# Mutations in a nanobody directed at a RelE/ParE family toxin

The target was a type II toxin-antitoxin system RelE/ParE family toxin from Hyphomicrobiales.

Target sequence: MNIRFSNAARRGLKAMPAKDQAAMVAKLIRYTDNGEGDVVKLTDQPGYRLRHGNSRAVFELIDGIYVIKVAHRREVYR

Starting nanobody, numbered sequentially: QVQLQESGGGLVQSGGSLRLSCAASRNIISKLTVGWYRQAPGNQRELVASIYTSGSTDYVDSVKGRFTISRDIAENTVYLQMNSLNPEDTAVYYCKGRRLSDGRIESYWGKGTQVTVSS

Co-folded model of the target and the binder:
């Protein structure tokens, strides 16, 4: 299962501390490998949200995982 | 270029133990998610165990309690301790490393090491 990142998601990851960036990527990998993770389906928009600490990855299931954005929980819906 | 090399495979009797090593060519193990996979003749390659960059681990049900994945960051190596081996564990074992590089997930496979468990 492939993991791809939008330009917004890449910028969001780069803005995180290196340890948090690596942890978010590892959690996305774990989810693609075995379906495990803090993942919920979004109610007000298409896609899913994976949580790591105060950060969120918003993604869709399109030929694998397409990560739309990564941001702090207060900013992920702006 | 990241290169991975497995070692530690061999022939062992049922009930025995082996420890596999996956050594990286660069000081990078702390930045990789590493999985051990195995492929028996006639089967597809399957995930066995994973260790994530955080140090957390996952196992498939058939090896829980028998196999332990670990790493030594200073030695730049990931290990798979395999205890209570049975003939169904016979396979070529591969390590796979993954990381984010330039906006994409890059994957690196080792060449494999044969594990044969006799009855």

All structures and outcomes described here were predicted by computation, and none was checked by experiment.

## Trial 1: proline in place of Leu100

The starting nanobody, which was the first template, received proline in place of Leu100 in CDR3. This template could not be placed reliably on the toxin, so none of its residues had known contacts. Predicted binding was probably weaker, possibly because proline restricted the loop's backbone.

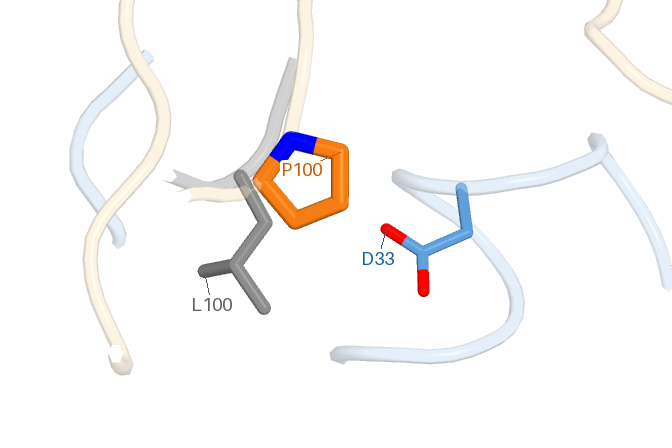
Proline (orange) in place of Leu100 (gray), superposed near target Asp33 (blue). In every panel, a dashed line is a polar contact in that particular model; the text counts only contacts that most of the models share.

## Trial 2: tyrosine in place of Ser50, threonine in place of Asp58

Two CDR2 mutations put a bulky tyrosine in place of Ser50 and a neutral threonine in place of Asp58. Predicted affinity fell, and the loss could not be assigned to either mutation.

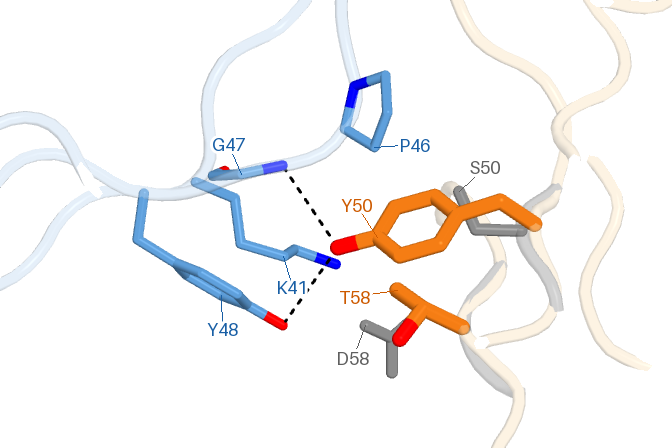
The Tyr50 and Thr58 mutations, superposed near target Lys41, Pro46 and Tyr48.

## Trial 3: glutamate in place of Thr53, arginine in place of Ile105

Charges entered two loops, with glutamate in place of Thr53 in CDR2 and arginine in place of the hydrophobic Ile105 in CDR3. The pair was predicted to be damaging. No dependable contacts emerged to explain why.

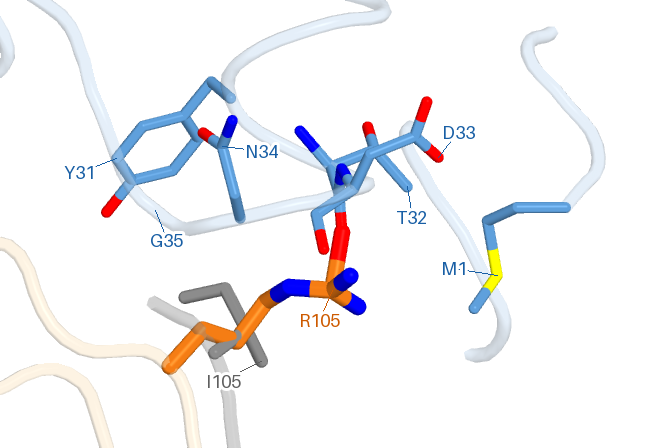
The Arg105 mutation, superposed near target Met1, Tyr31 and Asp33.

## Trial 4: leucine in place of Tyr52, tryptophan in place of Leu100

Leucine in place of Tyr52 removed an aromatic side chain from CDR2, while tryptophan in place of Leu100 added one to CDR3. The variant was expected to be a weaker binder, and its orientation remained uncertain.

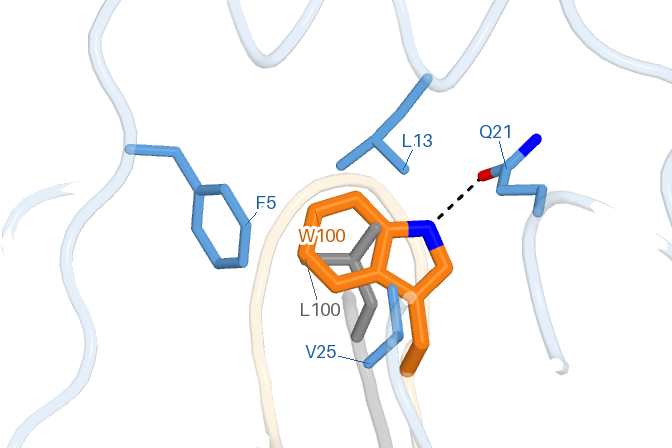
The Trp100 mutation, with target Phe5, Leu13, Gln21 and Val25.

## Trial 5: serine in place of Thr53, proline in place of Asp58

CDR2 received serine in place of Thr53, which kept a hydroxyl, and proline in place of Asp58, which removed a charge. The combination was predicted to be tolerated, with essentially no change. The interface stayed undefined, and the template was retained.

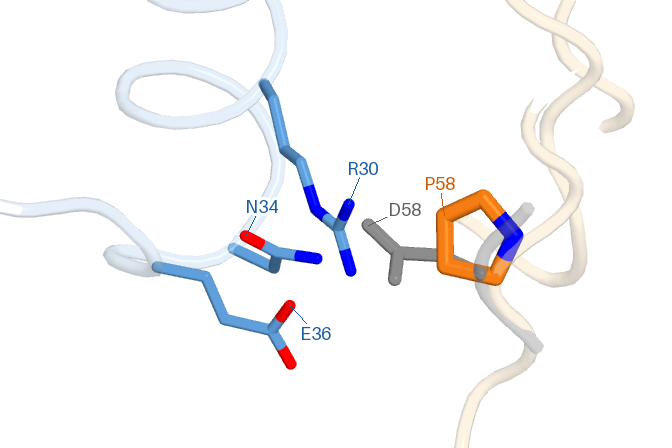
The Pro58 mutation, with target Arg30, Asn34 and Glu36.

## Trial 6: glycine in place of Tyr52

Glycine in place of Tyr52 removed this CDR2 side chain entirely. Predicted binding was weaker. Lost aromatic surface or added flexibility may have been responsible, although no contacts could be assigned.

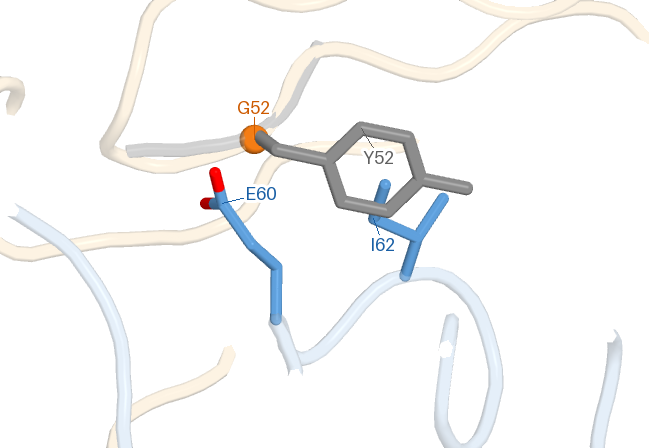
The Gly52 mutation, superposed near target Glu60 and Ile62.

## Trial 7: glycine in place of Arg98

Near the start of CDR3, glycine in place of Arg98 took away a long, positively charged side chain. The mutation was predicted to destabilize the complex. The model was too uncertain to distinguish lost charge from a looser loop.

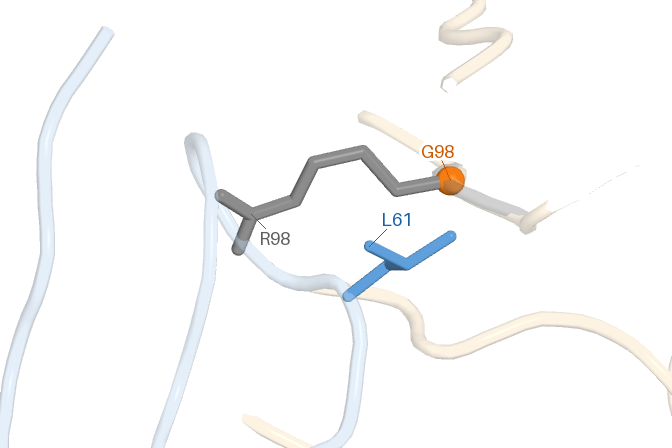
The Gly98 mutation, superposed near target Leu61.

## Trial 8: serine in place of Tyr52

Serine in place of Tyr52 left a hydroxyl in CDR2 without the ring. Predicted affinity fell, again without a settled binding mode. Together with the glycine result, this suggested that a small residue could not stand in for tyrosine.

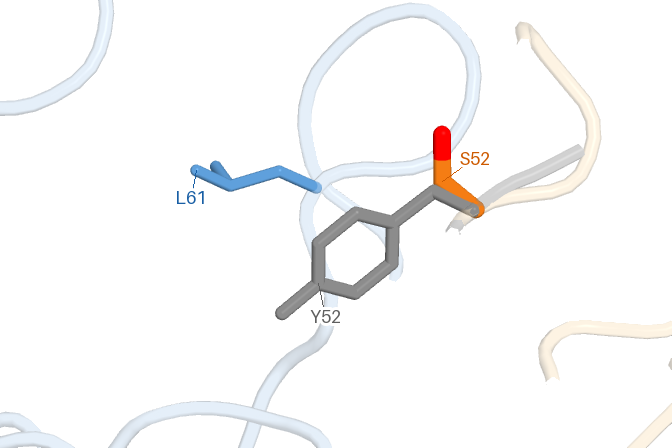
The Ser52 mutation, superposed near target Leu61.

## Trial 9: leucine in place of Thr53

Leucine in place of Thr53 made this CDR2 position larger and nonpolar. The result was expected to be a weaker binder, for reasons the uncertain structure did not reveal.

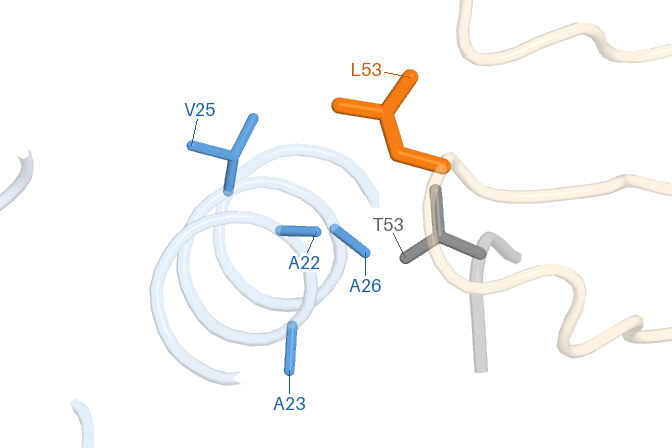
The Leu53 mutation, with target Ala22, Ala23, Val25 and Ala26.

## Trial 10: methionine in place of Ile105

In CDR3, methionine in place of Ile105 exchanged a branched hydrophobic side chain for a flexible one. This was predicted to be damaging. Contacts remained unresolved, but shape may have mattered here as well as hydrophobicity.

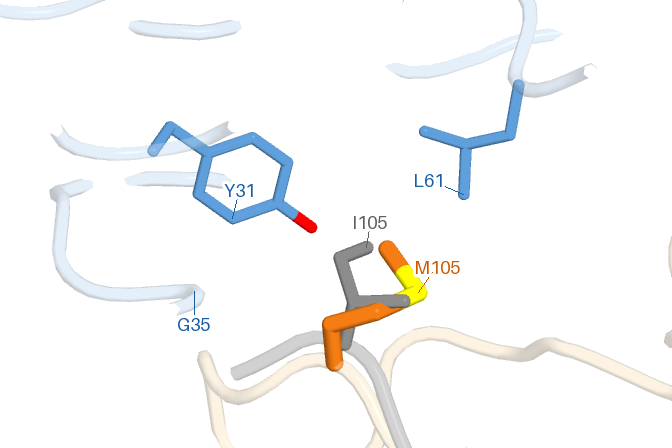
The Met105 mutation, superposed near target Tyr31, Gly35 and Leu61.

## Trial 11: alanine in place of Arg98, methionine in place of Leu100

CDR3 received alanine in place of Arg98 and methionine in place of Leu100. Predicted binding was weaker, with no reliable placement. The result echoed the earlier loss of Arg98, although methionine may also have contributed.

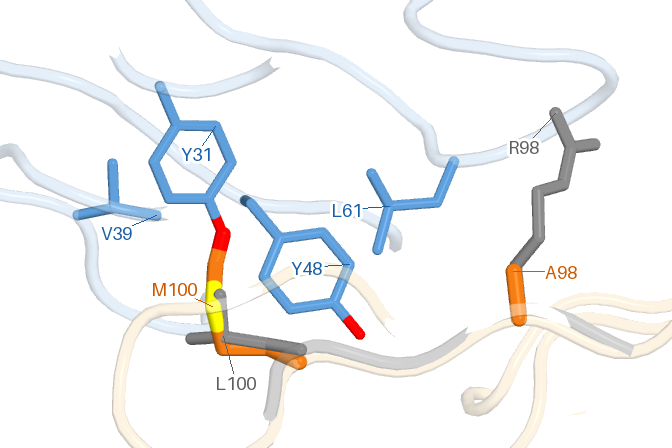
The Ala98 and Met100 mutations, superposed near target Tyr31, Val39, Tyr48 and Leu61.

## Trial 12: threonine in place of Ser54, arginine in place of Asp102

Threonine in place of Ser54 added a methyl group to CDR2, and arginine in place of Asp102 reversed a charge in CDR3. Neither original residue had an identifiable partner. Predicted affinity rose sharply, and this variant became the template.

The nanobody now adopted a well-defined position. Its Thr54 rested against target Ala22 and Ala23, while its Arg102 only grazed target Arg10. The extra methyl plausibly suited the small, nonpolar alanines of the target helix. The marginal contact between two arginines explained little, and neither mutation was tested alone.

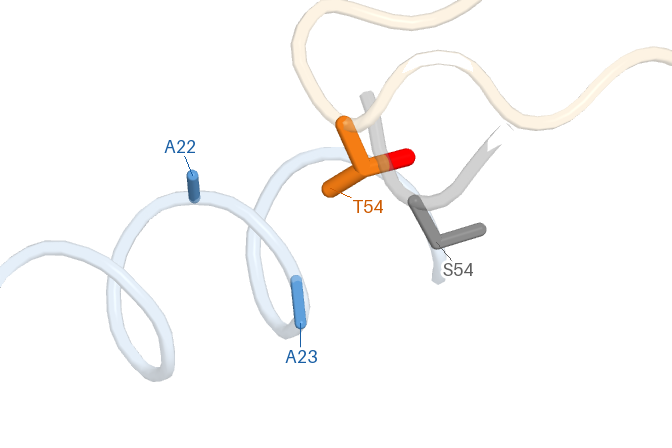
The Thr54 mutation, with target Ala22 and Ala23.

## Trial 13: phenylalanine in place of Tyr52

Phenylalanine in place of Tyr52 removed the hydroxyl from a CDR2 ring that lay against target Ala26, Ile29 and Arg30. Predicted binding was much weaker, and the defined binding mode disappeared. The hydroxyl apparently mattered, though the packing contacts did not show how.

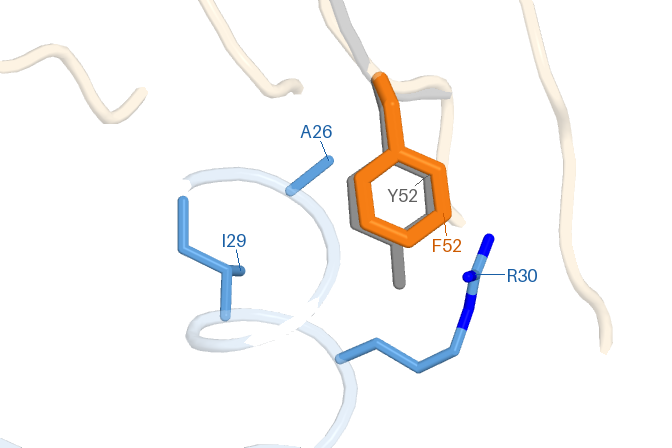
The Phe52 mutation, superposed near target Ala26, Ile29 and Arg30.

## Trial 14: methionine in place of Leu100

Methionine was introduced in place of Leu100, the CDR3 residue nestled against target Phe5. Predicted affinity fell steeply, and the nanobody could no longer be placed with confidence. Branched leucine probably fitted the aromatic ring better than the more flexible methionine.

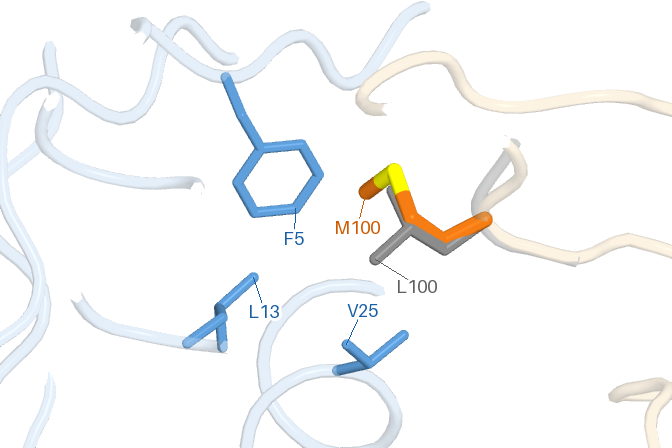
The Met100 mutation, superposed near target Phe5, Leu13 and Val25.

## Trial 15: aspartate in place of Leu100

Aspartate in place of Leu100 brought a negative charge to the same contact with target Phe5. It was predicted to destabilize the complex severely, and no reliable interface remained. A short carboxylate would lose the nonpolar packing and be costly to bury there.

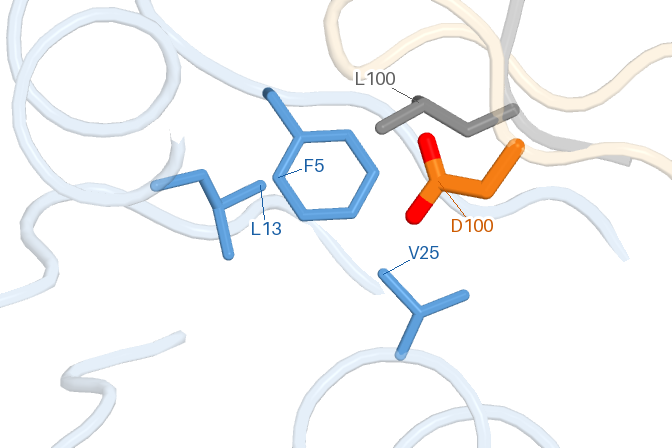
The Asp100 mutation, superposed near target Phe5, Leu13 and Val25.

## Trial 16: glutamate in place of Gly103

CDR3 received glutamate in place of Gly103, whose backbone was hydrogen-bonded to that of target Phe5. The mutation was predicted to be advantageous and was carried into the template.

Glu103 kept the backbone bond, and the neighbouring Arg102 gained a backbone hydrogen bond to target Arg10. Replacing glycine may have steadied the loop. The negative charge may also have suited the nearby arginines, although no salt bridge appeared.

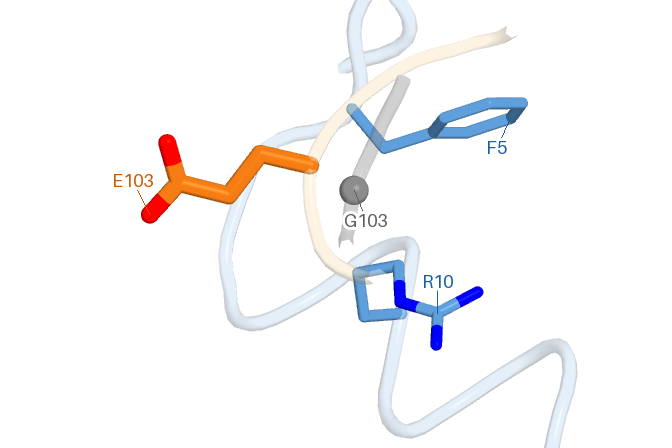
The Glu103 mutation, with target Phe5 and Arg10.

## Trial 17: phenylalanine in place of Tyr52, isoleucine in place of Arg104

Phenylalanine in place of Tyr52 was combined with isoleucine in place of Arg104 in CDR3. The tyrosine had touched target Ala26, Ile29 and Arg30, and the arginine had leaned on target Arg4. The variant was expected to be a weaker binder. Both new residues kept the same partners, so the contacts did not explain the loss.

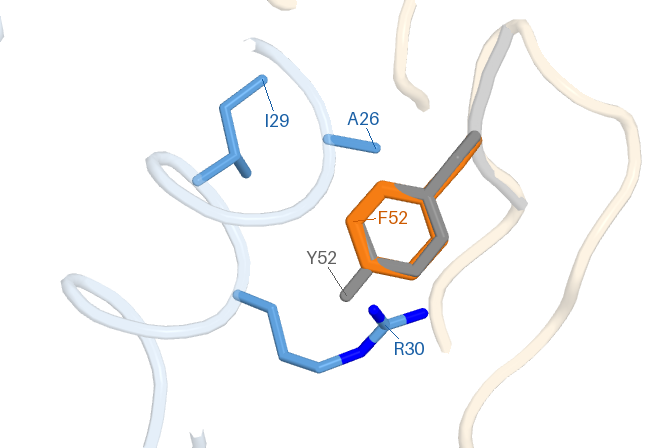
The Phe52 mutation, with target Ala26, Ile29 and Arg30.

## Trial 18: phenylalanine in place of Tyr52 on the Glu103 template

Phenylalanine in place of Tyr52 was next tried alone, at the same contact with target Ala26, Ile29 and Arg30. It was predicted to be highly damaging, and the nanobody's placement became uncertain. Glu103 therefore had not made the hydroxyl dispensable. Ile104 seemed to have softened the loss in the preceding trial, for unclear reasons.

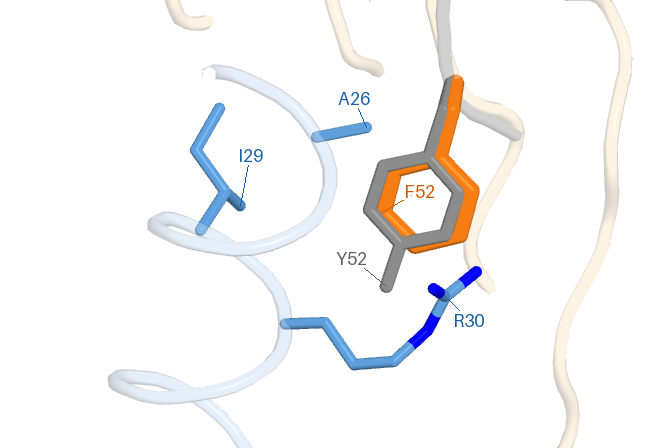
The Phe52 mutation, superposed near target Ala26, Ile29 and Arg30.

## Trial 19: asparagine in place of Ser107

Asparagine was put in place of Ser107, a CDR3 residue with no persistent target contact. Predicted binding was far weaker. Asn107 also lacked a steady partner, but the nanobody sat differently on the toxin, perhaps through an indirect effect on loop shape.

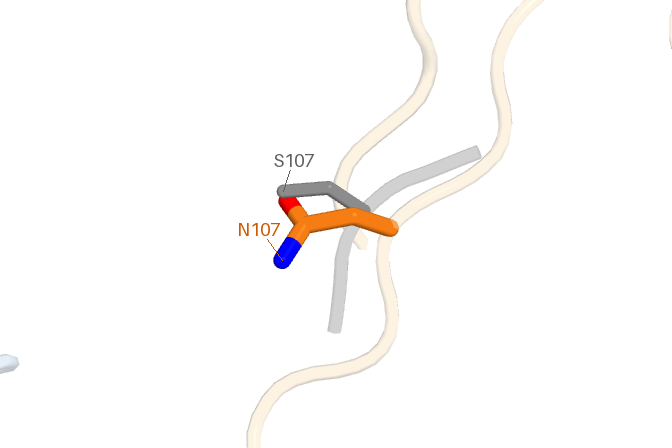
The Asn107 mutation, superposed, with no target residue close enough to be drawn.

## The final design and what the predictions favored

The best design carried threonine in place of Ser54, arginine in place of Asp102 and glutamate in place of Gly103. It was expected to be a much stronger binder than the starting nanobody.

Final sequence: QVQLQESGGGLVQSGGSLRLSCAASRNIISKLTVGWYRQAPGNQRELVASIYTTGSTDYVDSVKGRFTISRDIAENTVYLQMNSLNPEDTAVYYCKGRRLSRERIESYWGKGTQVTVSS

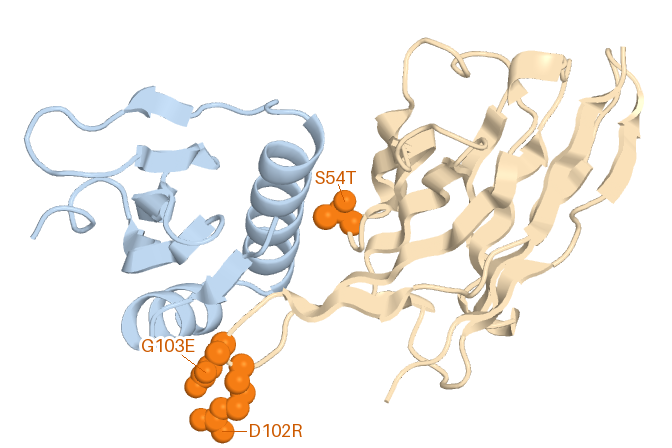
The final complex, with the target in pale blue, the nanobody in pale orange and the mutated side chains as orange spheres.

The predictions favored a binder that engaged both a strand and a helix of the toxin. Along the strand, nanobody Glu103 and Ile105 paired their backbones with target Phe5 and Ile3, respectively. Nanobody Leu100 covered target Phe5, Arg104 lay against target Arg4, and Ile105 reached target Ile3, Phe5 and Ile29. Just beyond the strand, target Arg10 was held by the backbone hydrogen bond with nanobody Arg102.

Along the helix, nanobody Thr54 met target Ala22, Tyr52 spanned target Ala26, Ile29 and Arg30, and Thr33 and Arg98 also touched target Ile29. Salt bridges joined nanobody Asp58 to target Arg30, despite the like charge of target Glu36 nearby, and nanobody Arg98 to target Asp33, which framework Leu47 also contacted.

For the binder's side chains, the predictions favored tyrosine with its hydroxyl at 52, branched hydrophobic residues at 100 and 105, arginine at 98, glutamate over glycine at 103, and threonine at 54 together with arginine at 102. They argued against small residues or phenylalanine at 52, aspartate at 100, methionine at 100 or 105, and asparagine at 107, even though that position made no steady contact with the toxin.